Mutating a nanobody against a HAD family hydrolase from Hymenobacter

Target hydrolase: MTGSFGSRWPVAGALALLRRLKPDYIIGVVTNNRTAEQEEKLAFLGMSGLVDALITSESVGVLKPDPAIYQVALEQLRAAPAETVMVGDNWLADVVGALAVGIRPVWLNRHGAARPLAQVPELGSLEPLDQVCGVITGRQG

Starting nanobody, numbered sequentially along the chain: EVQLVESGGGVVQPGGSLRLSCVASRITVSSTYMAWYRQTPGNQRDWLATIAIDGSTFYADSVKGRFTVSRDNAKNTVYLQMNSLRPEDTALYYCRDVLDDYWGQGTLVTVSS

Structure prediction before any mutation:
Amino acid sequence: MTGSFGSRWPVAGALALLRRLKPDYIIGVVTNNRTAEQEEKLAFLGMSGLVDALITSESVGVLKPDPAIYQVALEQLRAAPAETVMVGDNWLADVVGALAVGIRPVWLNRHGAARPLAQVPELGSLEPLDQVCGVITGRQG
Amino acid sequence: EVQLVESGGGVVQPGGSLRLSCVASRITVSSTYMAWYRQTPGNQRDWLATIAIDGSTFYADSVKGRFTVSRDNAKNTVYLQMNSLRPEDTALYYCRDVLDDYWGQGTLVTVSS
């Protein structure tokens, strides 16, 4: 199972989540930020060893939600779209973009915005860890 | 229960055409993102095409210009029109309701001379 996270990672609970998912998941970060800037953030937060691939708009030459950035991410992670979940906080770039290329989305709605499509799984935060993992993996409790 | 039933697979020569159908029950194909995938033995399922709620369509580079996804809302059916078929298009083809995460059982397409 492969997970991917939006450009506004990490937030509170992100490190614990990645550590919990890492044994069973290949983890990619897909961001509209520059590569060096994102690498510095991951290193500062202790996450560099938990991320299997960093895919940036700078390295690919296109931004989310352009389908090409997701396809590059899947290729680098050697991941099937069918077994991939995209977690992100930007509705258009992370949720709609993932749907357009056949990737299941999870919306991180930290600010309580109205959910445009009720069928999209939603998280208010990345805590508590067990509930968050249930939503990301499709196991609901 | 939700069911997605693919049909229209078969054997075709290179350069030929096929149209696959995905008939849905207990979901409305125009109220979700419907997508087509394919799988060859020993490999993962690859995404091919998506039709969004608003009717917008998206294609993987490998099939763009040759495959067309469409739907007929009255028949609650999604189609994949496959033209200029090649031996590498031989695969088991699946439709999926991406929002609700339902899959069909697949229909086999064989492209050989």
């Amino acid at each position: 199972m492969t997970g991917s996270f939006g450009s506004r990672w990490p937030v509170a609970g992100a490190l614990a989540l990645l550590r919990r998912l890492k044994p069973d998941y290949i983890i990619g970060v897909v961001t509209n930020n520059r590569t060096a800037e994102q690498e510095e953030k991951l290193a500062f937060l202790g996450m560099s060893g938990l991320v299997d691939a960093l895919i940036t708009s700078e390295s690919v030459g296109v931004l989310k939600p352009d389908p090409a950035i997701y396809q590059v991410a899947l290729e680098q992670l050697r991941a099937a779209p069918a077994e991939t979940v995209m977690v992100g906080d930007n509705w258009l770039a992370d949720v709609v973009g993932a749907l357009a290329v056949g990737i299941r989305p999870v919306w991180l709605n930290r600010h309580g915005a109205a959910r445009p499509l009720a069928q999209v799984p939603e998280l208010g935060s990345l805590e508590p860890l067990d509930q968050v993992c249930g939503v990301i993996t499709g196991r609901q409790g | 229960e939700v069911q997605l039933v693919e049909s229209g697979g078969g054997v075709v020569q290179p350069g030929g055409s096929l149209r696959l159908s995905c008939v849905a029950s207990r979901i409305t194909v125009s109220s979700t993102y419907m997508a087509w995938y394919r799988q060859t033995p020993g490999n993962q399922r690859d995404w091919l095409a998506t039709i969004a709620i608003d009717g917008s369509t998206f294609y993987a580079d490998s099939v763009k210009g040759r495959f067309t996804v469409s739907r007929d809302n009255a028949k609650n059916t999604v189609y994949l029109q496959m033209n200029s078929l090649r031996p590498e298009d031989t695969a088991l083809y699946y439709c999926r309701d991406v929002l609700d995460d339902y899959w069909g059982q697949g229909t086999l397409v064989t492209v050989s001379s």

Every complex here was modeled, and every binding outcome is a prediction from those models, not a measurement.

Round 1 combined Tyr33Asn in CDR1 with Asp100Asn and Asp101Ala in CDR3, and predicted affinity decreased sharply from that of the starting design, the initial incumbent. The variant could not be placed reliably on the target. Binder Tyr33 had rested against target Leu99, whereas the aspartates only grazed target Gln119 and Arg104. Exchanging an aromatic ring for a small amide was the likeliest cost, although the mutations were not tested separately.

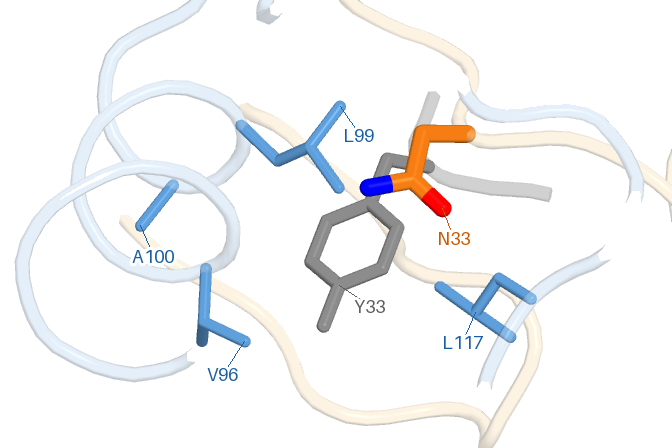
Tyr33Asn is shown near target Val96, Leu99 and Ala100, with the old side chain gray, the new one orange and target residues blue. Only one of the repeated predictions is pictured each time, with dashes for its possible hydrogen bonds; the text follows the consensus of the predictions, so the two can differ.

Round 2 paired Tyr33Ile with Ile53Val in CDR2. Predicted binding was far weaker, with no dependable binding mode. Both sites stayed hydrophobic, but the smaller side chains may have fallen short of target Leu99 and Leu117, which binder Tyr33 and Ile53 had respectively touched.

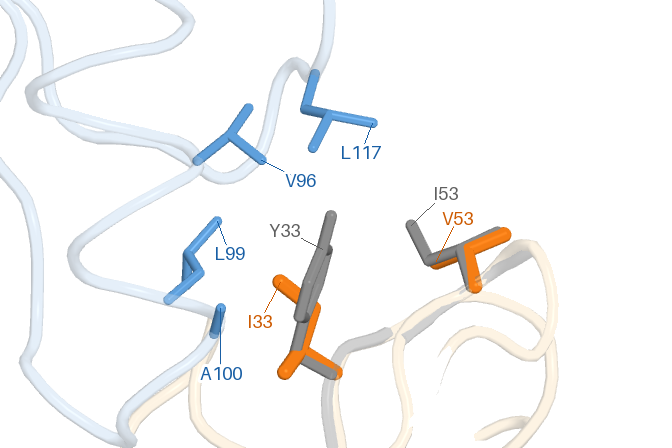
Tyr33Ile and Ile53Val are overlaid on the incumbent's pose beside target Leu99 and Leu117.

In round 3, Ser31Gly, Tyr33Met and Leu99Asp greatly decreased predicted affinity and left the pose uncertain. Binder Ser31 in CDR1 had made a backbone hydrogen bond with target Gln119. The binder's own Leu99, in CDR3, had lain against target Leu99, Leu117 and Gln119. A charged aspartate probably suited that largely nonpolar patch poorly, and the ring at binder position 33 was missing too.

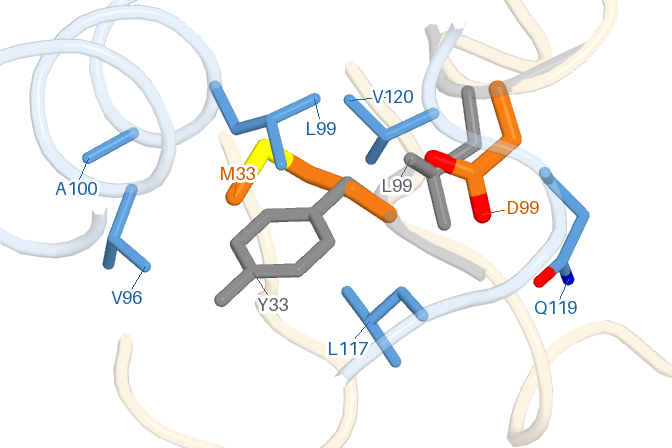
Tyr33Met and Leu99Asp are superimposed on the incumbent's pose near target Leu99, Leu117 and Gln119.

Round 4 brought Ser31Asn, Tyr33Ser and Asp100Glu, and predicted binding was much weaker. No credible complex emerged. Glutamate kept the charge at a peripheral binder site, but serine offered little to replace the tyrosine surface that had covered target Leu99.

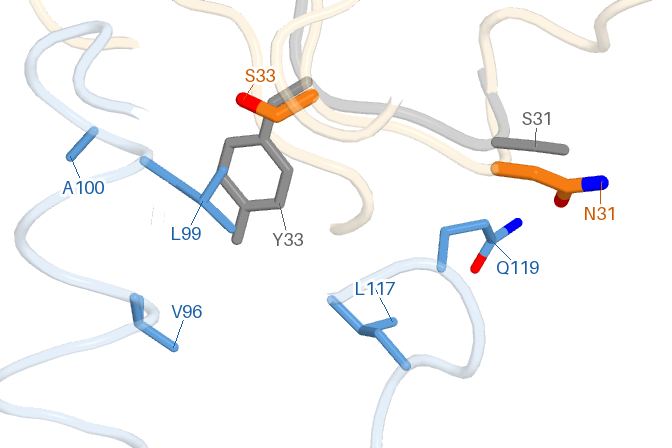
Tyr33Ser and Ser31Asn appear with target Leu99, Ala100 and Gln119.

Round 5 made Arg96Lys and Asp101Ser in CDR3. Predicted affinity increased, and the variant became the incumbent. Binder Arg96 had hydrogen-bonded to the backbone of target Gly102, but neither new residue touched the target consistently. The gains lay nearby: binder Val98 reached target Ile103, and binder Leu99 added target Pro105 and Val120. The loop may have settled closer to this hydrophobic surface, though neither mutation could be credited alone.

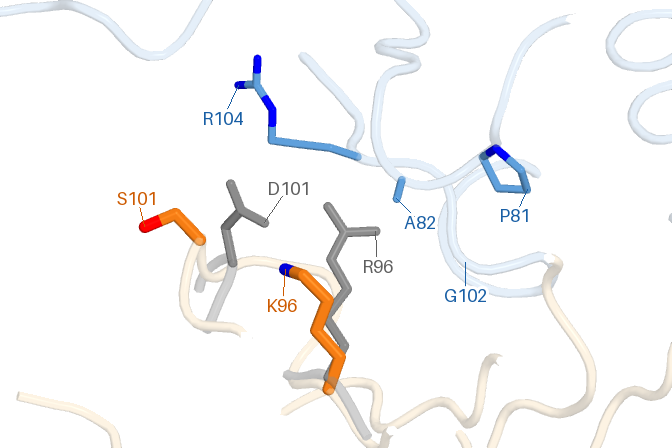
Arg96Lys and Asp101Ser are shown with target Ala82, Gly102 and Arg104.

With Tyr33Leu and Leu99Val in round 6, predicted binding became far weaker and the modeled placement unreliable. Both original binder residues had pressed on target Leu99. Leucine lacks the flat face of tyrosine, and the shorter valine may not have spanned the patch that also included target Pro105, Leu117 and Val120.

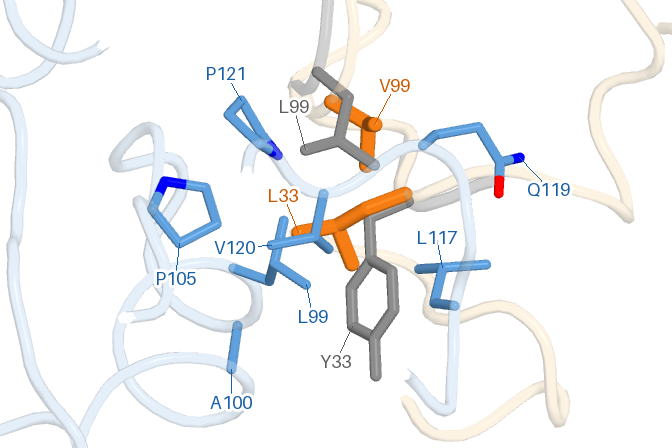
Leu99Val and Tyr33Leu are laid onto the incumbent's pose near target Leu99, Pro105, Leu117 and Val120.

Round 7 joined Thr50Met in CDR2 to Leu99Tyr. Predicted affinity decreased, and the nanobody adopted a different pose. Binder Thr50 had contacted target Ala100 and hydrogen-bonded to its backbone, whereas methionine met target Leu92 and Val96. Binder Tyr99 lay far from the leucine's former partners, against target Leu63, Lys64 and Pro65, with a hydrogen bond to the Leu63 backbone. These new contacts apparently did not make up for those abandoned.

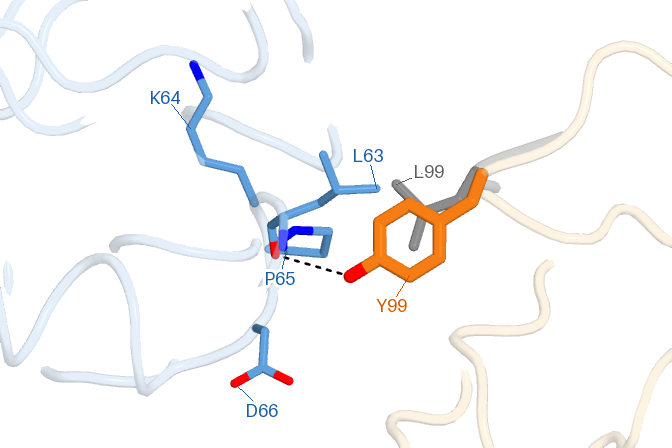
Leu99Tyr is shown beside target Leu63, Lys64 and Pro65, with the earlier binder laid onto the new pose.

Round 8 tested Tyr33Lys with Phe58Ile in CDR2, and predicted affinity fell steeply. The model found no convincing arrangement. The binder had lost the rings that met target Leu99 and Ala100, neighbors on a helix, and the lysine's charge was probably unwelcome on that nonpolar surface.

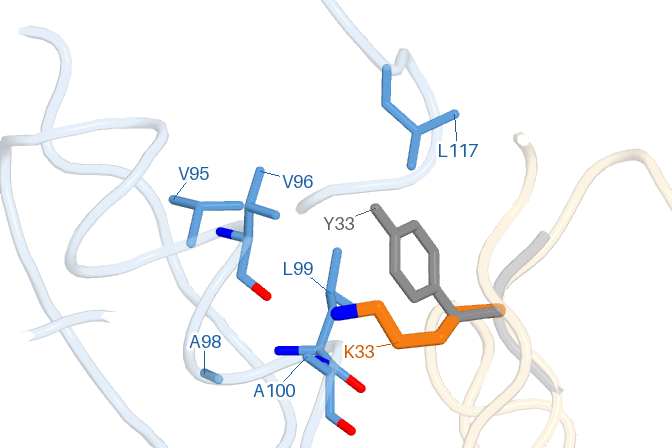
Tyr33Lys is overlaid on the incumbent's pose near target Val96, Leu99 and Ala100.

Thr50Val and Leu99Met, in round 9, gave much weaker predicted binding and no well-defined pose. Valine is close to threonine in shape but lacks a hydroxyl, so it plausibly forfeited the hydrogen bond to target Ala100. Methionine preserved hydrophobicity beside target Leu99 and Leu117, though not leucine's branched shape.

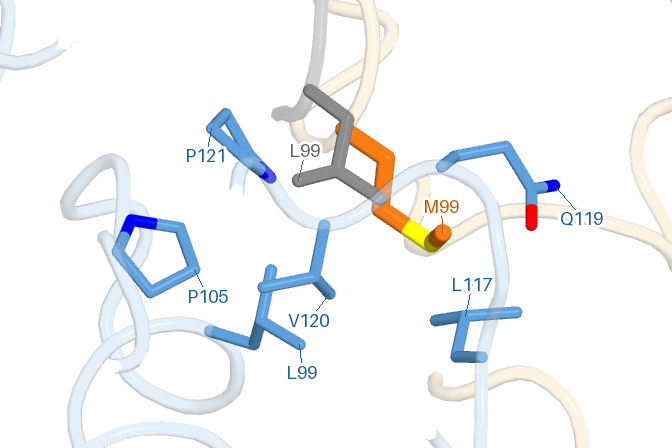
Leu99Met is placed on the incumbent's pose among target Leu99, Pro105, Leu117 and Val120.

Round 10 combined Ser31Leu, Phe58Ala and Leu99Thr. Predicted affinity decreased greatly, and the pose was again unresolved. Alanine removed the ring that had touched target Ala100, while threonine offered a shorter, more polar side chain to the patch around target Leu117. Either could have outweighed the change at binder Ser31, whose hydrogen bond involved backbone.

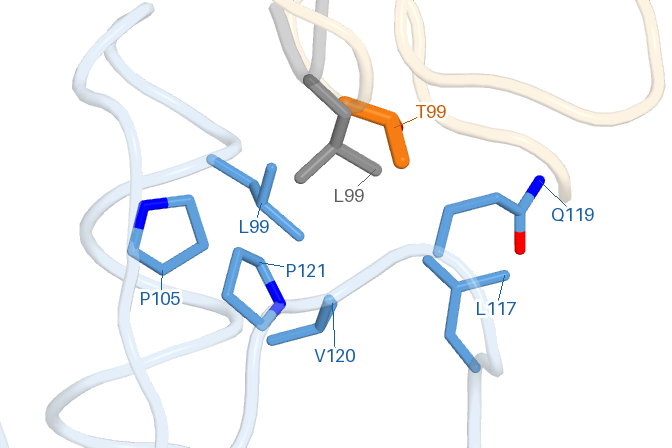
Leu99Thr is superimposed on the incumbent's pose near target Leu99, Leu117 and Gln119.

For Thr32Asn in CDR1, Phe58Met and Leu99Phe in round 11, predicted binding was far weaker, without a trustworthy complex. Binder Thr32 had only brushed target Gln119, so suspicion fell on the other mutations. Methionine gave up the ring beside target Ala100, and phenylalanine may have been too bulky for the space binder Leu99 had filled.

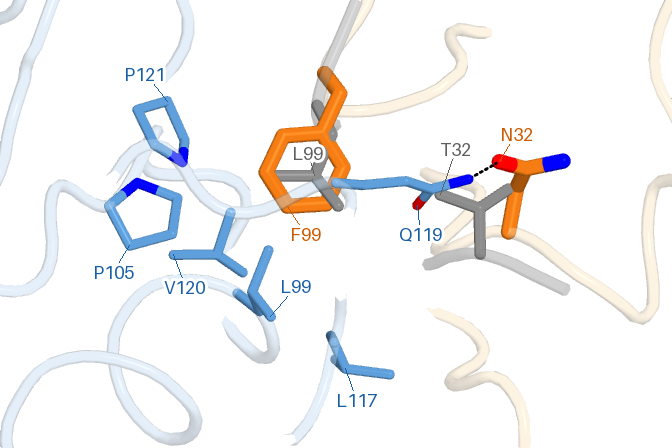
Leu99Phe and Thr32Asn are shown with target Leu99, Leu117, Gln119 and Val120.

Round 12 paired Thr50Met with Ile53Phe and sharply lowered predicted affinity. The nanobody had no settled position. Methionine could not supply threonine's hydroxyl to the backbone of target Ala100, and both larger side chains may have crowded their neighbors, phenylalanine doing so at target Leu117.

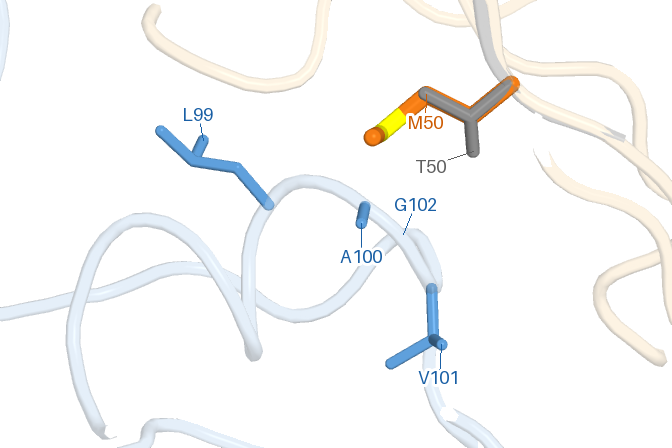
Thr50Met is overlaid on the incumbent's pose beside target Leu99, Ala100 and Val101.

In round 13, Ser31Ala, Thr50Ser and Val98Met made predicted binding much weaker and the pose doubtful. Serine retained a hydroxyl but lacked the methyl group that may have helped binder Thr50 fit against target Ala100. Binder Val98 had sat against target Leu99, Gly102 and Ile103, where methionine was perhaps too long.

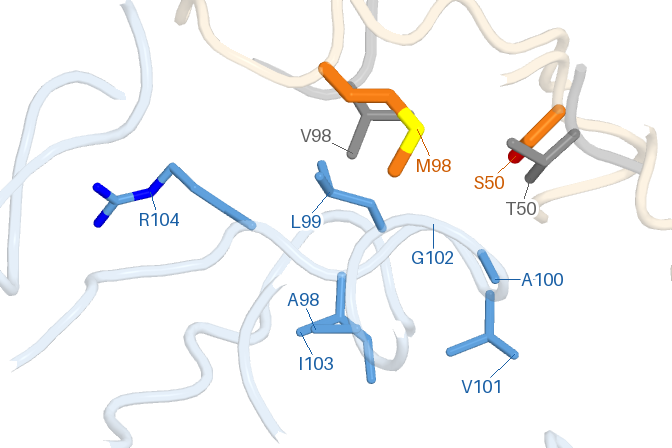
Val98Met and Thr50Ser appear with target Leu99, Ala100, Gly102 and Ile103.

Round 14 introduced Phe58Trp, Lys96Arg and Val98Asn. Predicted affinity increased, making this variant the incumbent. Where binder Phe58 had touched only target Ala100, the broader tryptophan also covered target Pro65, Pro67 and Val96. The restored binder Arg96 regained its hydrogen bond to the target Gly102 backbone and leaned on target Ala82. Binder Asn98 gave up valine's packing with target Leu99 and Ile103, but stayed against Gly102 and hydrogen-bonded to the Leu99 backbone. Carbonyls near the end of a helix often lack partners, which may explain why a compact hydrogen-bond donor suited this site.

The binder's framework contacts shifted as well. Trp47 left target Pro81, engaged target Pro67 and Gln71 and formed a hydrogen bond to the Ala100 backbone, while Tyr37 lost its hold on target Gly102. The share due to each mutation remained unknown.

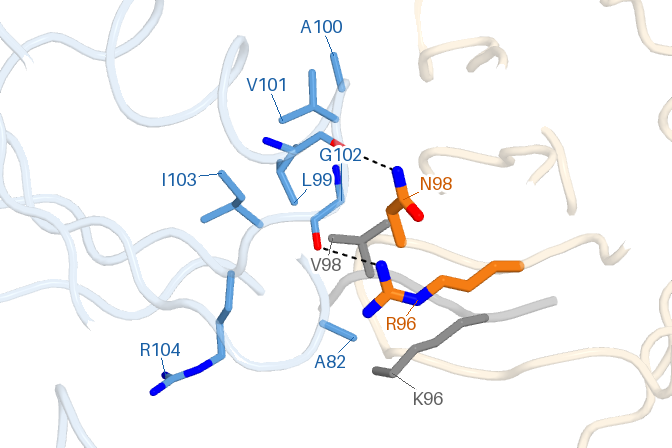
Val98Asn and Lys96Arg are shown with target Ala82, Leu99 and Gly102.

Round 15 combined Tyr33Phe and Asp100Asn, and predicted binding was stronger, so the variant replaced the incumbent. Binder Phe33 kept the contact with target Leu99 and added target Val96 and Ala100. Without the hydroxyl, the ring may have nestled more closely against the helix. Binder Asn100 only skimmed target Gln119, where aspartate had made no lasting contact, and binder Leu99 lost touch with target Leu117. The contacts pointed toward phenylalanine, but removing a charge could also have contributed.

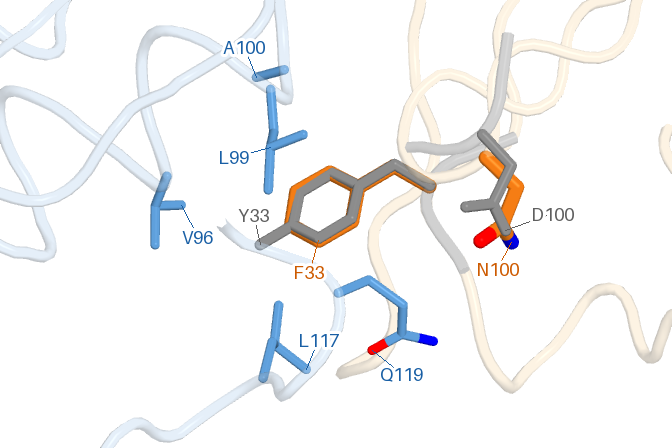
Tyr33Phe and Asp100Asn appear with target Val96, Leu99, Ala100 and Gln119.

The round 15 variant was the best overall, with a confidently modeled interface and far stronger predicted binding than the starting design. It carried Tyr33Phe, Phe58Trp, Val98Asn, Asp100Asn and Asp101Ser, with position 96 returned to arginine.

Final nanobody: EVQLVESGGGVVQPGGSLRLSCVASRITVSSTFMAWYRQTPGNQRDWLATIAIDGSTWYADSVKGRFTVSRDNAKNTVYLQMNSLRPEDTALYYCRDNLNSYWGQGTLVTVSS

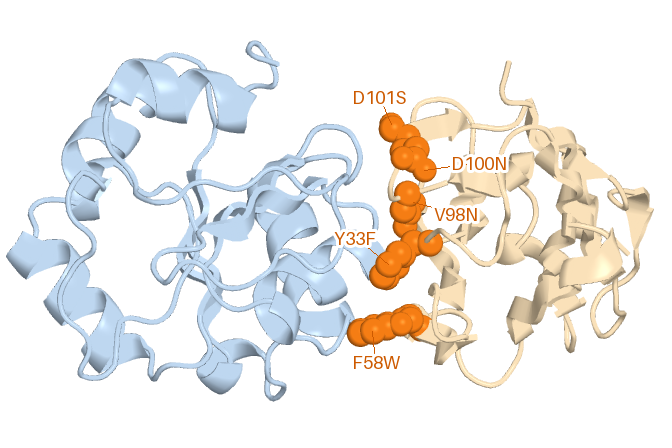
The final complex is shown with the target pale blue, the binder pale orange and side chains that differ from the start as orange spheres.

For this target, the predictions favored aromatic cover over the helical surface at Val96, Leu99 and Ala100 and over the nearby Pro65 and Pro67. The binder supplied it with Phe33, Trp58 and framework Trp47. They also favored hydrogen bonds to the target backbone, from binder Thr50 and Trp47 to Ala100, Asn98 to Leu99, and Arg96 to Gly102, although lysine was tolerated at binder position 96. Branched hydrophobic side chains completed the interface, with binder Leu99 against target Leu99 and Gln119 and binder Ile53 against target Leu117. Neutral polar residues were acceptable at the peripheral binder positions 100 and 101.

The changes to avoid were nonaromatic residues at binder positions 33 and 58, a long side chain at 98, and the tested replacements of Thr50, Ile53 and Leu99, even conservative ones. Each accompanied weaker predicted binding, but always alongside other mutations, so the evidence is firmer for the combinations than for any single residue.